# Editing a nanobody against a conserved bacterial cytosolic protein

An arginine stands on a helical face of the target, offering a charged tip for salt bridges and hydrogen bonds, and a long stem for other side chains to lie against. The target is a conserved cytosolic protein from bacteria, possibly a single domain of it, and the binder is a nanobody.

Target sequence: MIYDNLKAMVFELQKSGDTFKLGVLRYFISQVQNKEIELRAQQKPLTDEDVFKVIRKQVKNRKEAAELFEKGGRADLVEKEKKELVVYEEFAKMFPFELEQPVNFPPQNKK

Starting nanobody: EVQLVESGGGLVQPGRSLTLSCAASGFEFYLFVSGWYRQAPGKQRELVAAIDGDRTKYIDSVRGRFTISRDNAKNSIYLQMNSLRPEDTALYYCARGNNFDFSDSDRIYWGQGTQVTVSS

Every structure and every shift in binding described here is computed, and none has been checked by experiment. Residues are numbered sequentially along each chain, with no antibody numbering scheme.

That arginine is the target's R26. At the start it meets all three of the nanobody's binding loops, through L31 and F32 in CDR1, D52 in CDR2 and N98 in CDR3. Each mutant is compared with the parent sequence, meaning the best design so far.

## L31V

Q: Could you say whether L31V, in CDR1, is a favourable change for binding?

A: No, it is predicted to be unfavourable. Leucine rests against the target's K7 and V10 and makes a backbone hydrogen bond to R26. Valine keeps that bond but trades K7 and V10 for the target's I29, suggesting that it is too short for the original patch. A new salt bridge from binder E28 to K7 does not make up the difference.

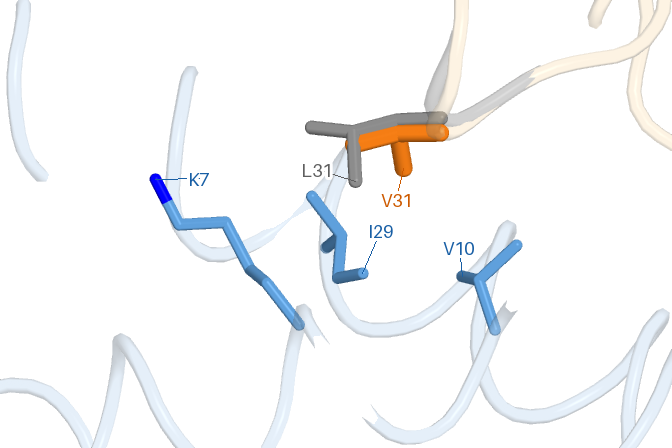
L31V, with the old side chain in gray, the new one in orange and target residues K7, V10 and I29 in blue. The close-ups each come from a single predicted structure, whose polar contacts are dashed; the text goes by what most predictions agree on, which may be fewer bonds.

## N98R

Q: Is N98R, in CDR3, bad news for the binder?

A: Yes, the prediction is very bad news. Asparagine lies against the target's R26 and makes a backbone hydrogen bond to it. With arginine, the nanobody cannot be placed reliably. Repulsion between neighbouring positive charges is a plausible cause.

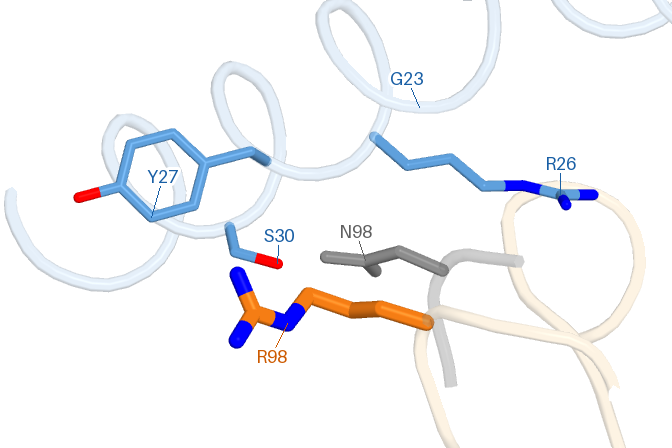
N98R with target residues G23, R26, Y27 and S30.

## G53N

Q: Should we worry that G53N, in CDR2, might wreck binding?

A: No, it seems to leave predicted binding alone. Glycine only grazes the target's Q14, and asparagine brushes F11 and Q14 without settling against either. The parent sequence keeps glycine.

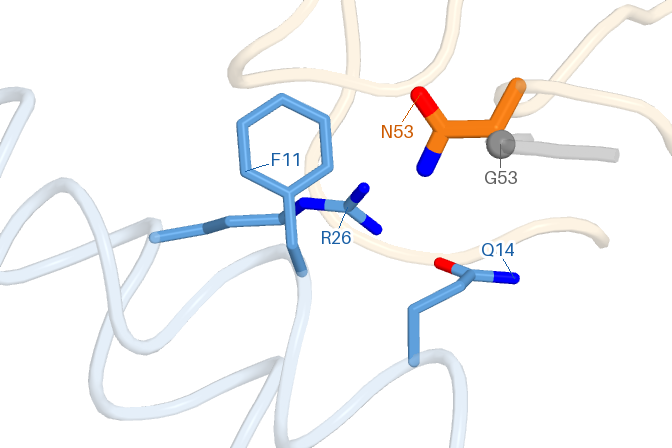
G53N with target residues F11, Q14 and R26.

## L31H

Q: Which way does affinity move with L31H?

A: Sharply downward, by prediction. No dependable binding arrangement emerges. Histidine's polar ring is probably a poor substitute for leucine against the target's V10 and the hydrocarbon stem of K7.

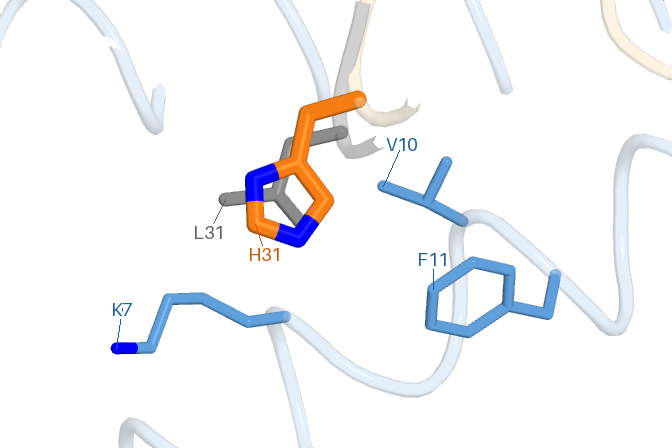
L31H with target residues K7, V10 and F11.

## N98W

Q: Would you call N98W a favourable change?

A: No, it is computed to be unfavourable. Tryptophan spreads across the target's R26, Y27 and S30, but the backbone hydrogen bond to R26 disappears. Binder R96 also loses its hydrogen bond to S30, and binder E1 leaves target I37. The bulky double ring may fit only by displacing the loop.

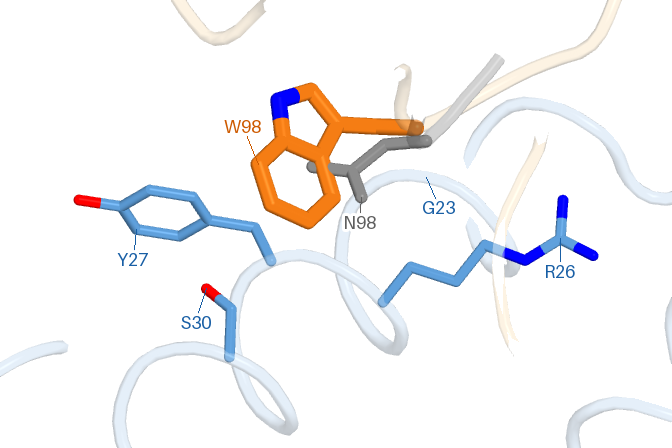
N98W with target residues G23, R26, Y27 and S30.

## L31D

Q: Is L31D bad news for binding?

A: Yes, predicted binding is far worse, and the model finds no convincing complex. Aspartate brings a short, charged side chain where leucine covers the target's K7 and V10. The nearby lysine might look like a partner, but this spot appears to prefer nonpolar packing.

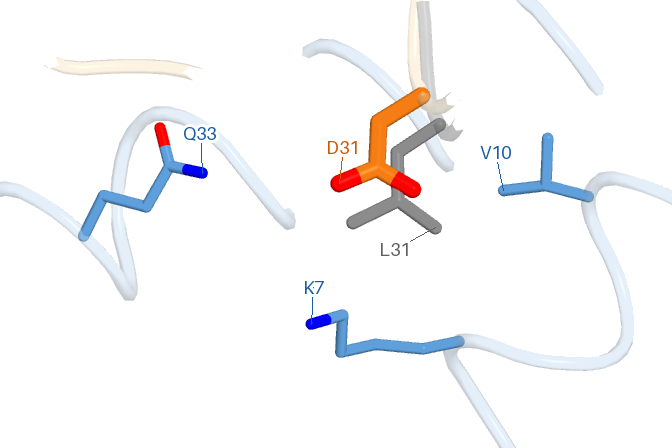
L31D with target residues K7, V10 and Q33.

## Y30F

Q: Might Y30F, in CDR1, ruin binding?

A: No, modelled binding is about the same. Either ring leans on the target's F11, so the tyrosine hydroxyl seems to add little. Y30 stays in the parent sequence.

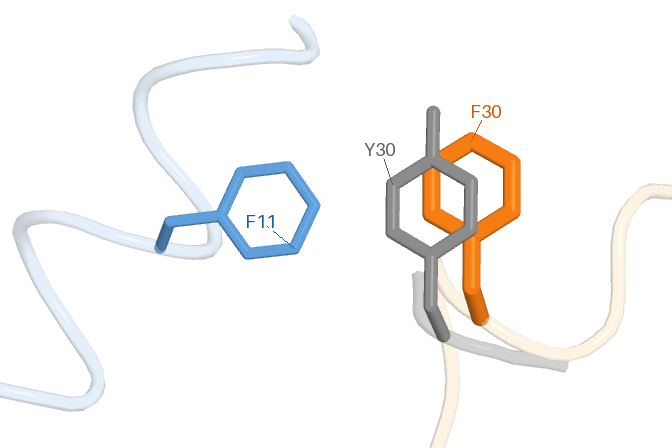
Y30F with target residue F11.

## N98F

Q: In which direction does N98F take affinity?

A: Upward, in the prediction, and this mutant becomes the parent sequence. Phenylalanine keeps asparagine's packing and backbone hydrogen bond with the target's R26 while extending over Y27 and S30. Binder F32 now meets S30 as well, although binder R96 loses its hydrogen bond there. Tryptophan reaches the same target residues but gives up the backbone bond, so the smaller ring probably succeeds by adding surface while preserving it.

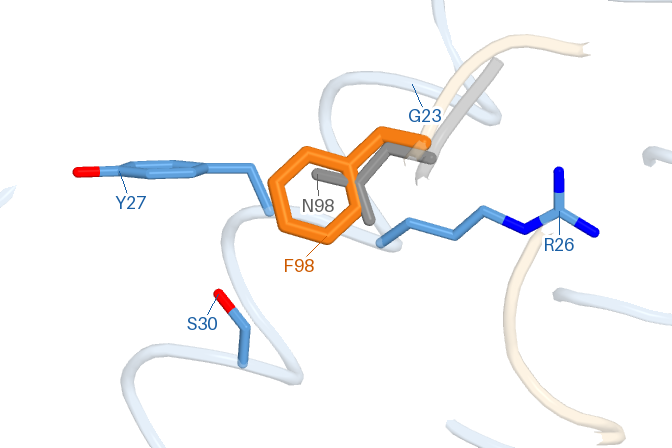
N98F with target residues G23, R26, Y27 and S30.

## G53N alongside F98

Q: With F98 in the binder, is G53N favourable?

A: It is predicted to be neutral, neither favourable nor harmful. Asparagine now sits against the target's Q14, which glycine hardly reaches, and binder D52 gains a backbone hydrogen bond to Q14. The added contacts bring no clear benefit, and the edit is set aside.

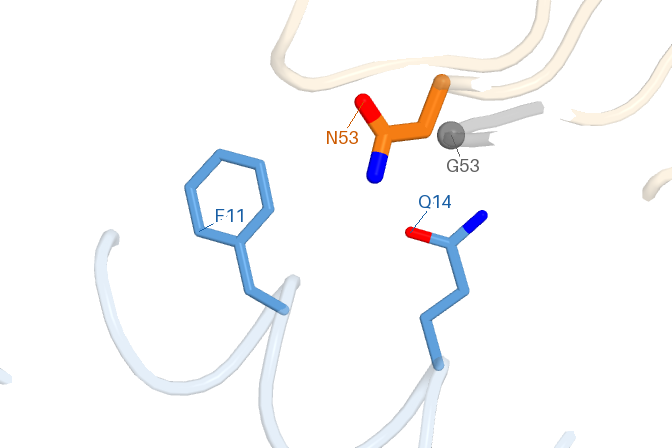
G53N with target residues F11 and Q14.

## G53L+R55L

Q: Is the CDR2 pair G53L+R55L bad news?

A: No, it is good news for predicted binding, and both edits enter the parent sequence. L53 lies against the target's F11 and Q14, where glycine offers almost nothing. L55 just skims Q14, replacing an arginine with no lasting contact. Binder D52 exchanges its hydrogen bond to Q14 for one involving the backbone, and binder L31 slips off target V10.

Nonpolar cover for F11 is an appealing explanation, but neither edit is tried alone, so the credit belongs to the pair.

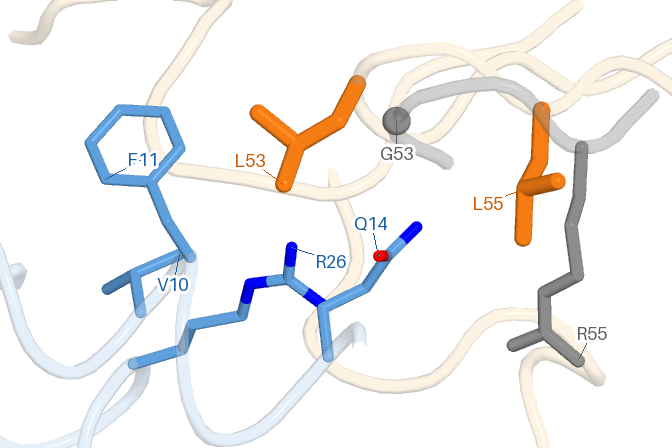
G53L+R55L with target residues V10, F11, Q14 and R26.

## F32P

Q: Should we fear for binding with F32P, in CDR1?

A: Yes, it is predicted to worsen greatly. Phenylalanine spans the target's R26, I29, S30 and Q33, whereas the proline mutant has no trustworthy placement. Proline removes the aromatic ring and constrains the backbone, and either change could be responsible.

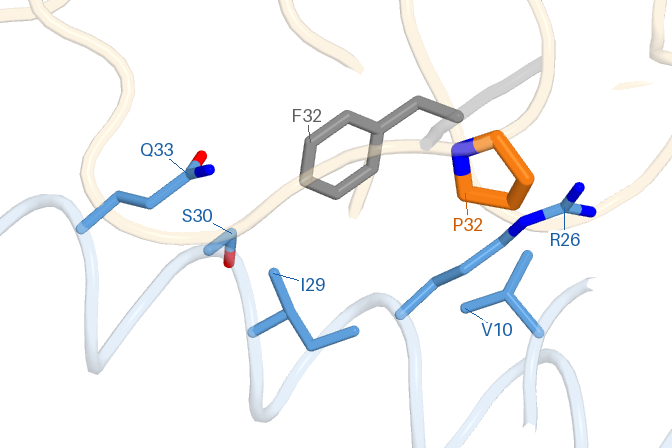
F32P, laid onto the parent sequence's pose, with target residues V10, R26, I29, S30 and Q33.

## F32W+L53H

Q: Where does affinity go with F32W+L53H?

A: Far downward, as computed. W32 retains the target's R26, I29 and S30 but loses Q33, while H53 retains F11 but loses Q14. Binder Y30 also comes away from F11, though binder L31 regains V10. An oversized ring at 32 or a more polar one at 53 could be at fault, and this mutant cannot separate the two.

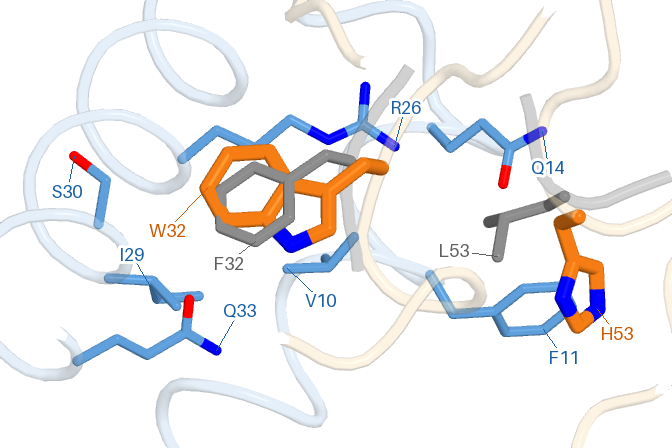
F32W+L53H with target residues V10, F11, Q14, R26, I29, S30 and Q33.

## F32K

Q: Does F32K count as a favourable change?

A: No, it is expected to be strongly unfavourable, and no reliable complex is found. Lysine replaces a flat, nonpolar ring with a flexible, positively charged chain, presumably a poor match for the target's hydrophobic I29 and positive R26.

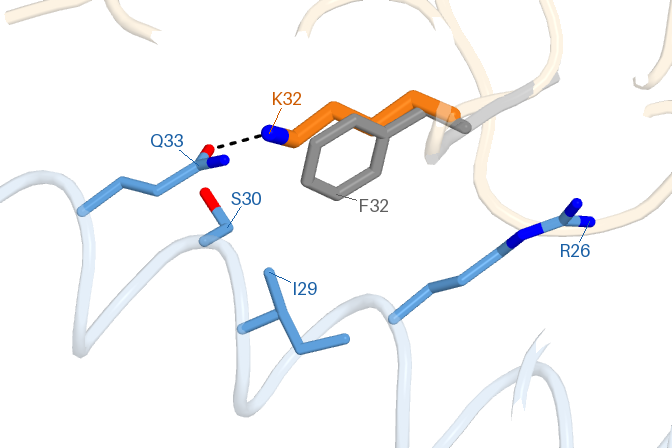
F32K with target residues R26, I29, S30 and Q33.

## G26M

Q: Does G26M, in the binder's CDR1, spell bad news?

A: No, the prediction is good news, and M26 joins the parent sequence. Methionine itself only brushes the target's Q33, much as glycine brushes Q33 and I37. The new contacts come from its binder neighbour F27, which settles against the target's Q33 and E36 and gains a backbone hydrogen bond to Q33. Replacing a flexible glycine may favour a loop shape that presents F27 to the target.

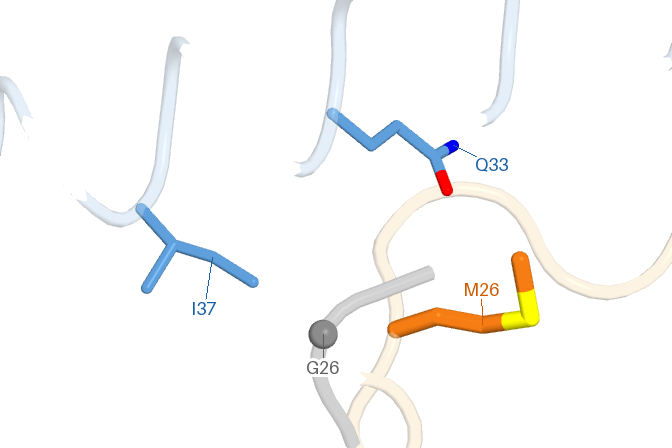
G26M with target residues Q33 and I37.

## L53N+F98I

Q: Is there reason to worry about L53N+F98I?

A: Yes, binding is predicted to worsen. In the current parent sequence, L53 covers the target's V10, F11 and Q14, while asparagine keeps only Q14, adding a hydrogen bond to it. I98 touches the target's G23, R26 and Y27 but gives up S30 and the backbone bond to R26.

Binder F27 also loses part of its hold, despite new contacts for binder M26 and R96. Lost nonpolar cover and the lost backbone bond may both matter, but their shares are unknown.

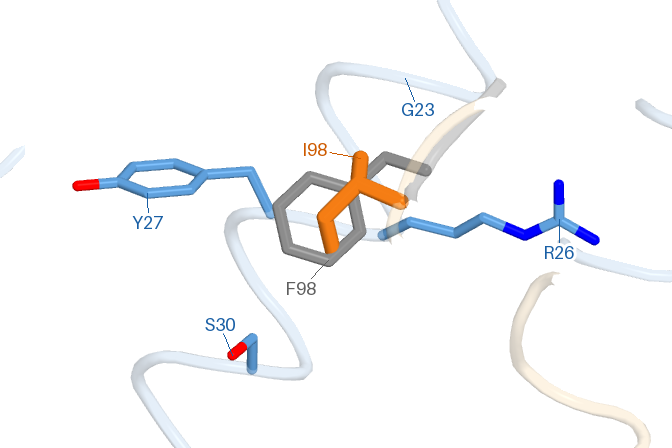
The F98I edit with target residues G23, R26, Y27 and S30.

## L31W

Q: Which way does L31W shift affinity?

A: Downward, in the model. Tryptophan keeps the contacts leucine now makes with the target's K7, V10 and F11, along with the backbone bond to R26. The losses lie elsewhere in the loop, where binder F27 lets go of Q33 and E36, even as binder M26 gains I37. Making room for the larger ring may disturb the rest of CDR1.

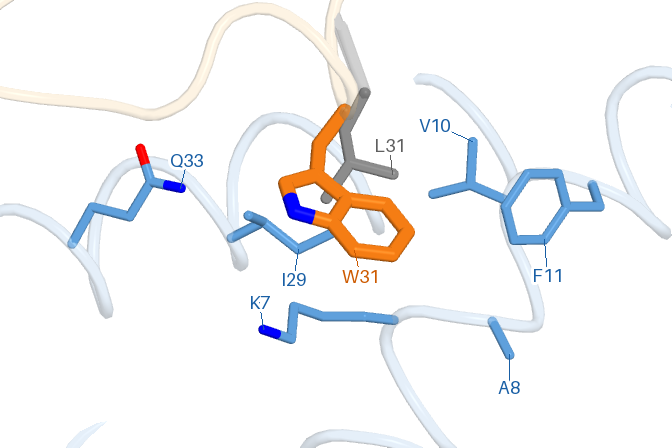
L31W with target residues K7, A8, V10, F11, I29 and Q33.

## F32N

Q: Can you say whether F32N favours binding?

A: No, it does not: predicted binding is far worse. Asparagine hydrogen-bonds to the target's Q33 but loses all the ring's packing across R26, I29, S30 and Q33. Binder F27 stops resting on Q33 and I37, and binder Y30 leaves F11. New hydrogen bonds, including ones from binder E28 and D52, apparently cannot replace that broad contact.

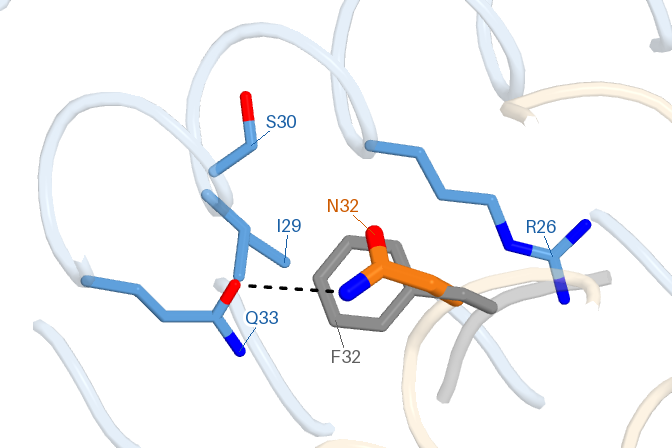
F32N with target residues R26, I29, S30 and Q33.

## What this target wants

The best design overall carries G26M+G53L+R55L+N98F. It is predicted to bind far better than the starting nanobody, and its interface is modelled with confidence.

Final sequence: EVQLVESGGGLVQPGRSLTLSCAASMFEFYLFVSGWYRQAPGKQRELVAAIDLDLTKYIDSVRGRFTISRDNAKNSIYLQMNSLRPEDTALYYCARGFNFDFSDSDRIYWGQGTQVTVSS

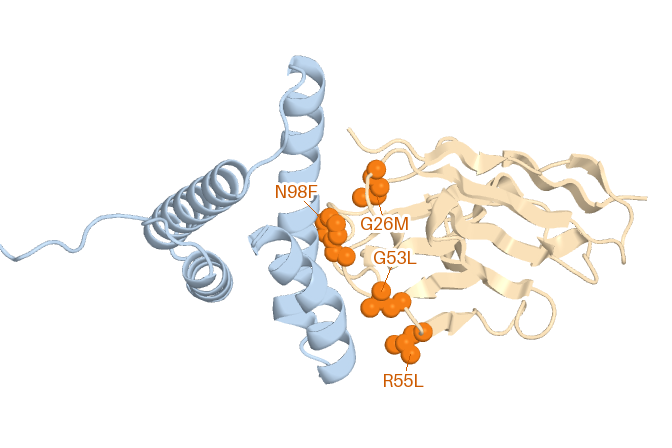
The whole final complex, with the target in pale blue, the binder in pale orange and the side chains that differ from the start as orange spheres.

The predictions favour a binder that surrounds the target's R26. Binder D52 supplies the salt bridge, L31 and F98 make backbone hydrogen bonds, and F32 and F98 lay their rings against it. Among the side chains tried, phenylalanine does best at both 32 and 98, with F32 reaching the target's I29, S30 and Q33, and F98 reaching Y27 and S30.

The target's V10 and F11 appear to suit medium-sized nonpolar side chains: leucine at binder position 31, and leucine at 53, whose benefit is seen only together with L55. Binder position 30 accepts tyrosine or phenylalanine against F11. Methionine is favoured over glycine at binder position 26, probably because it helps F27 lie along the target's Q33, E36, I37 and R40.

The predictions argue against aspartate, histidine or the shorter valine at binder position 31, against lysine, proline or asparagine at 32, and against arginine at 98. Extra bulk is no remedy, since tryptophan fares worse at 31 and 98, and at 32 as part of a pair. They favour added nonpolar contact where it leaves the backbone hydrogen bonds to R26 and the packing of CDR1 largely intact.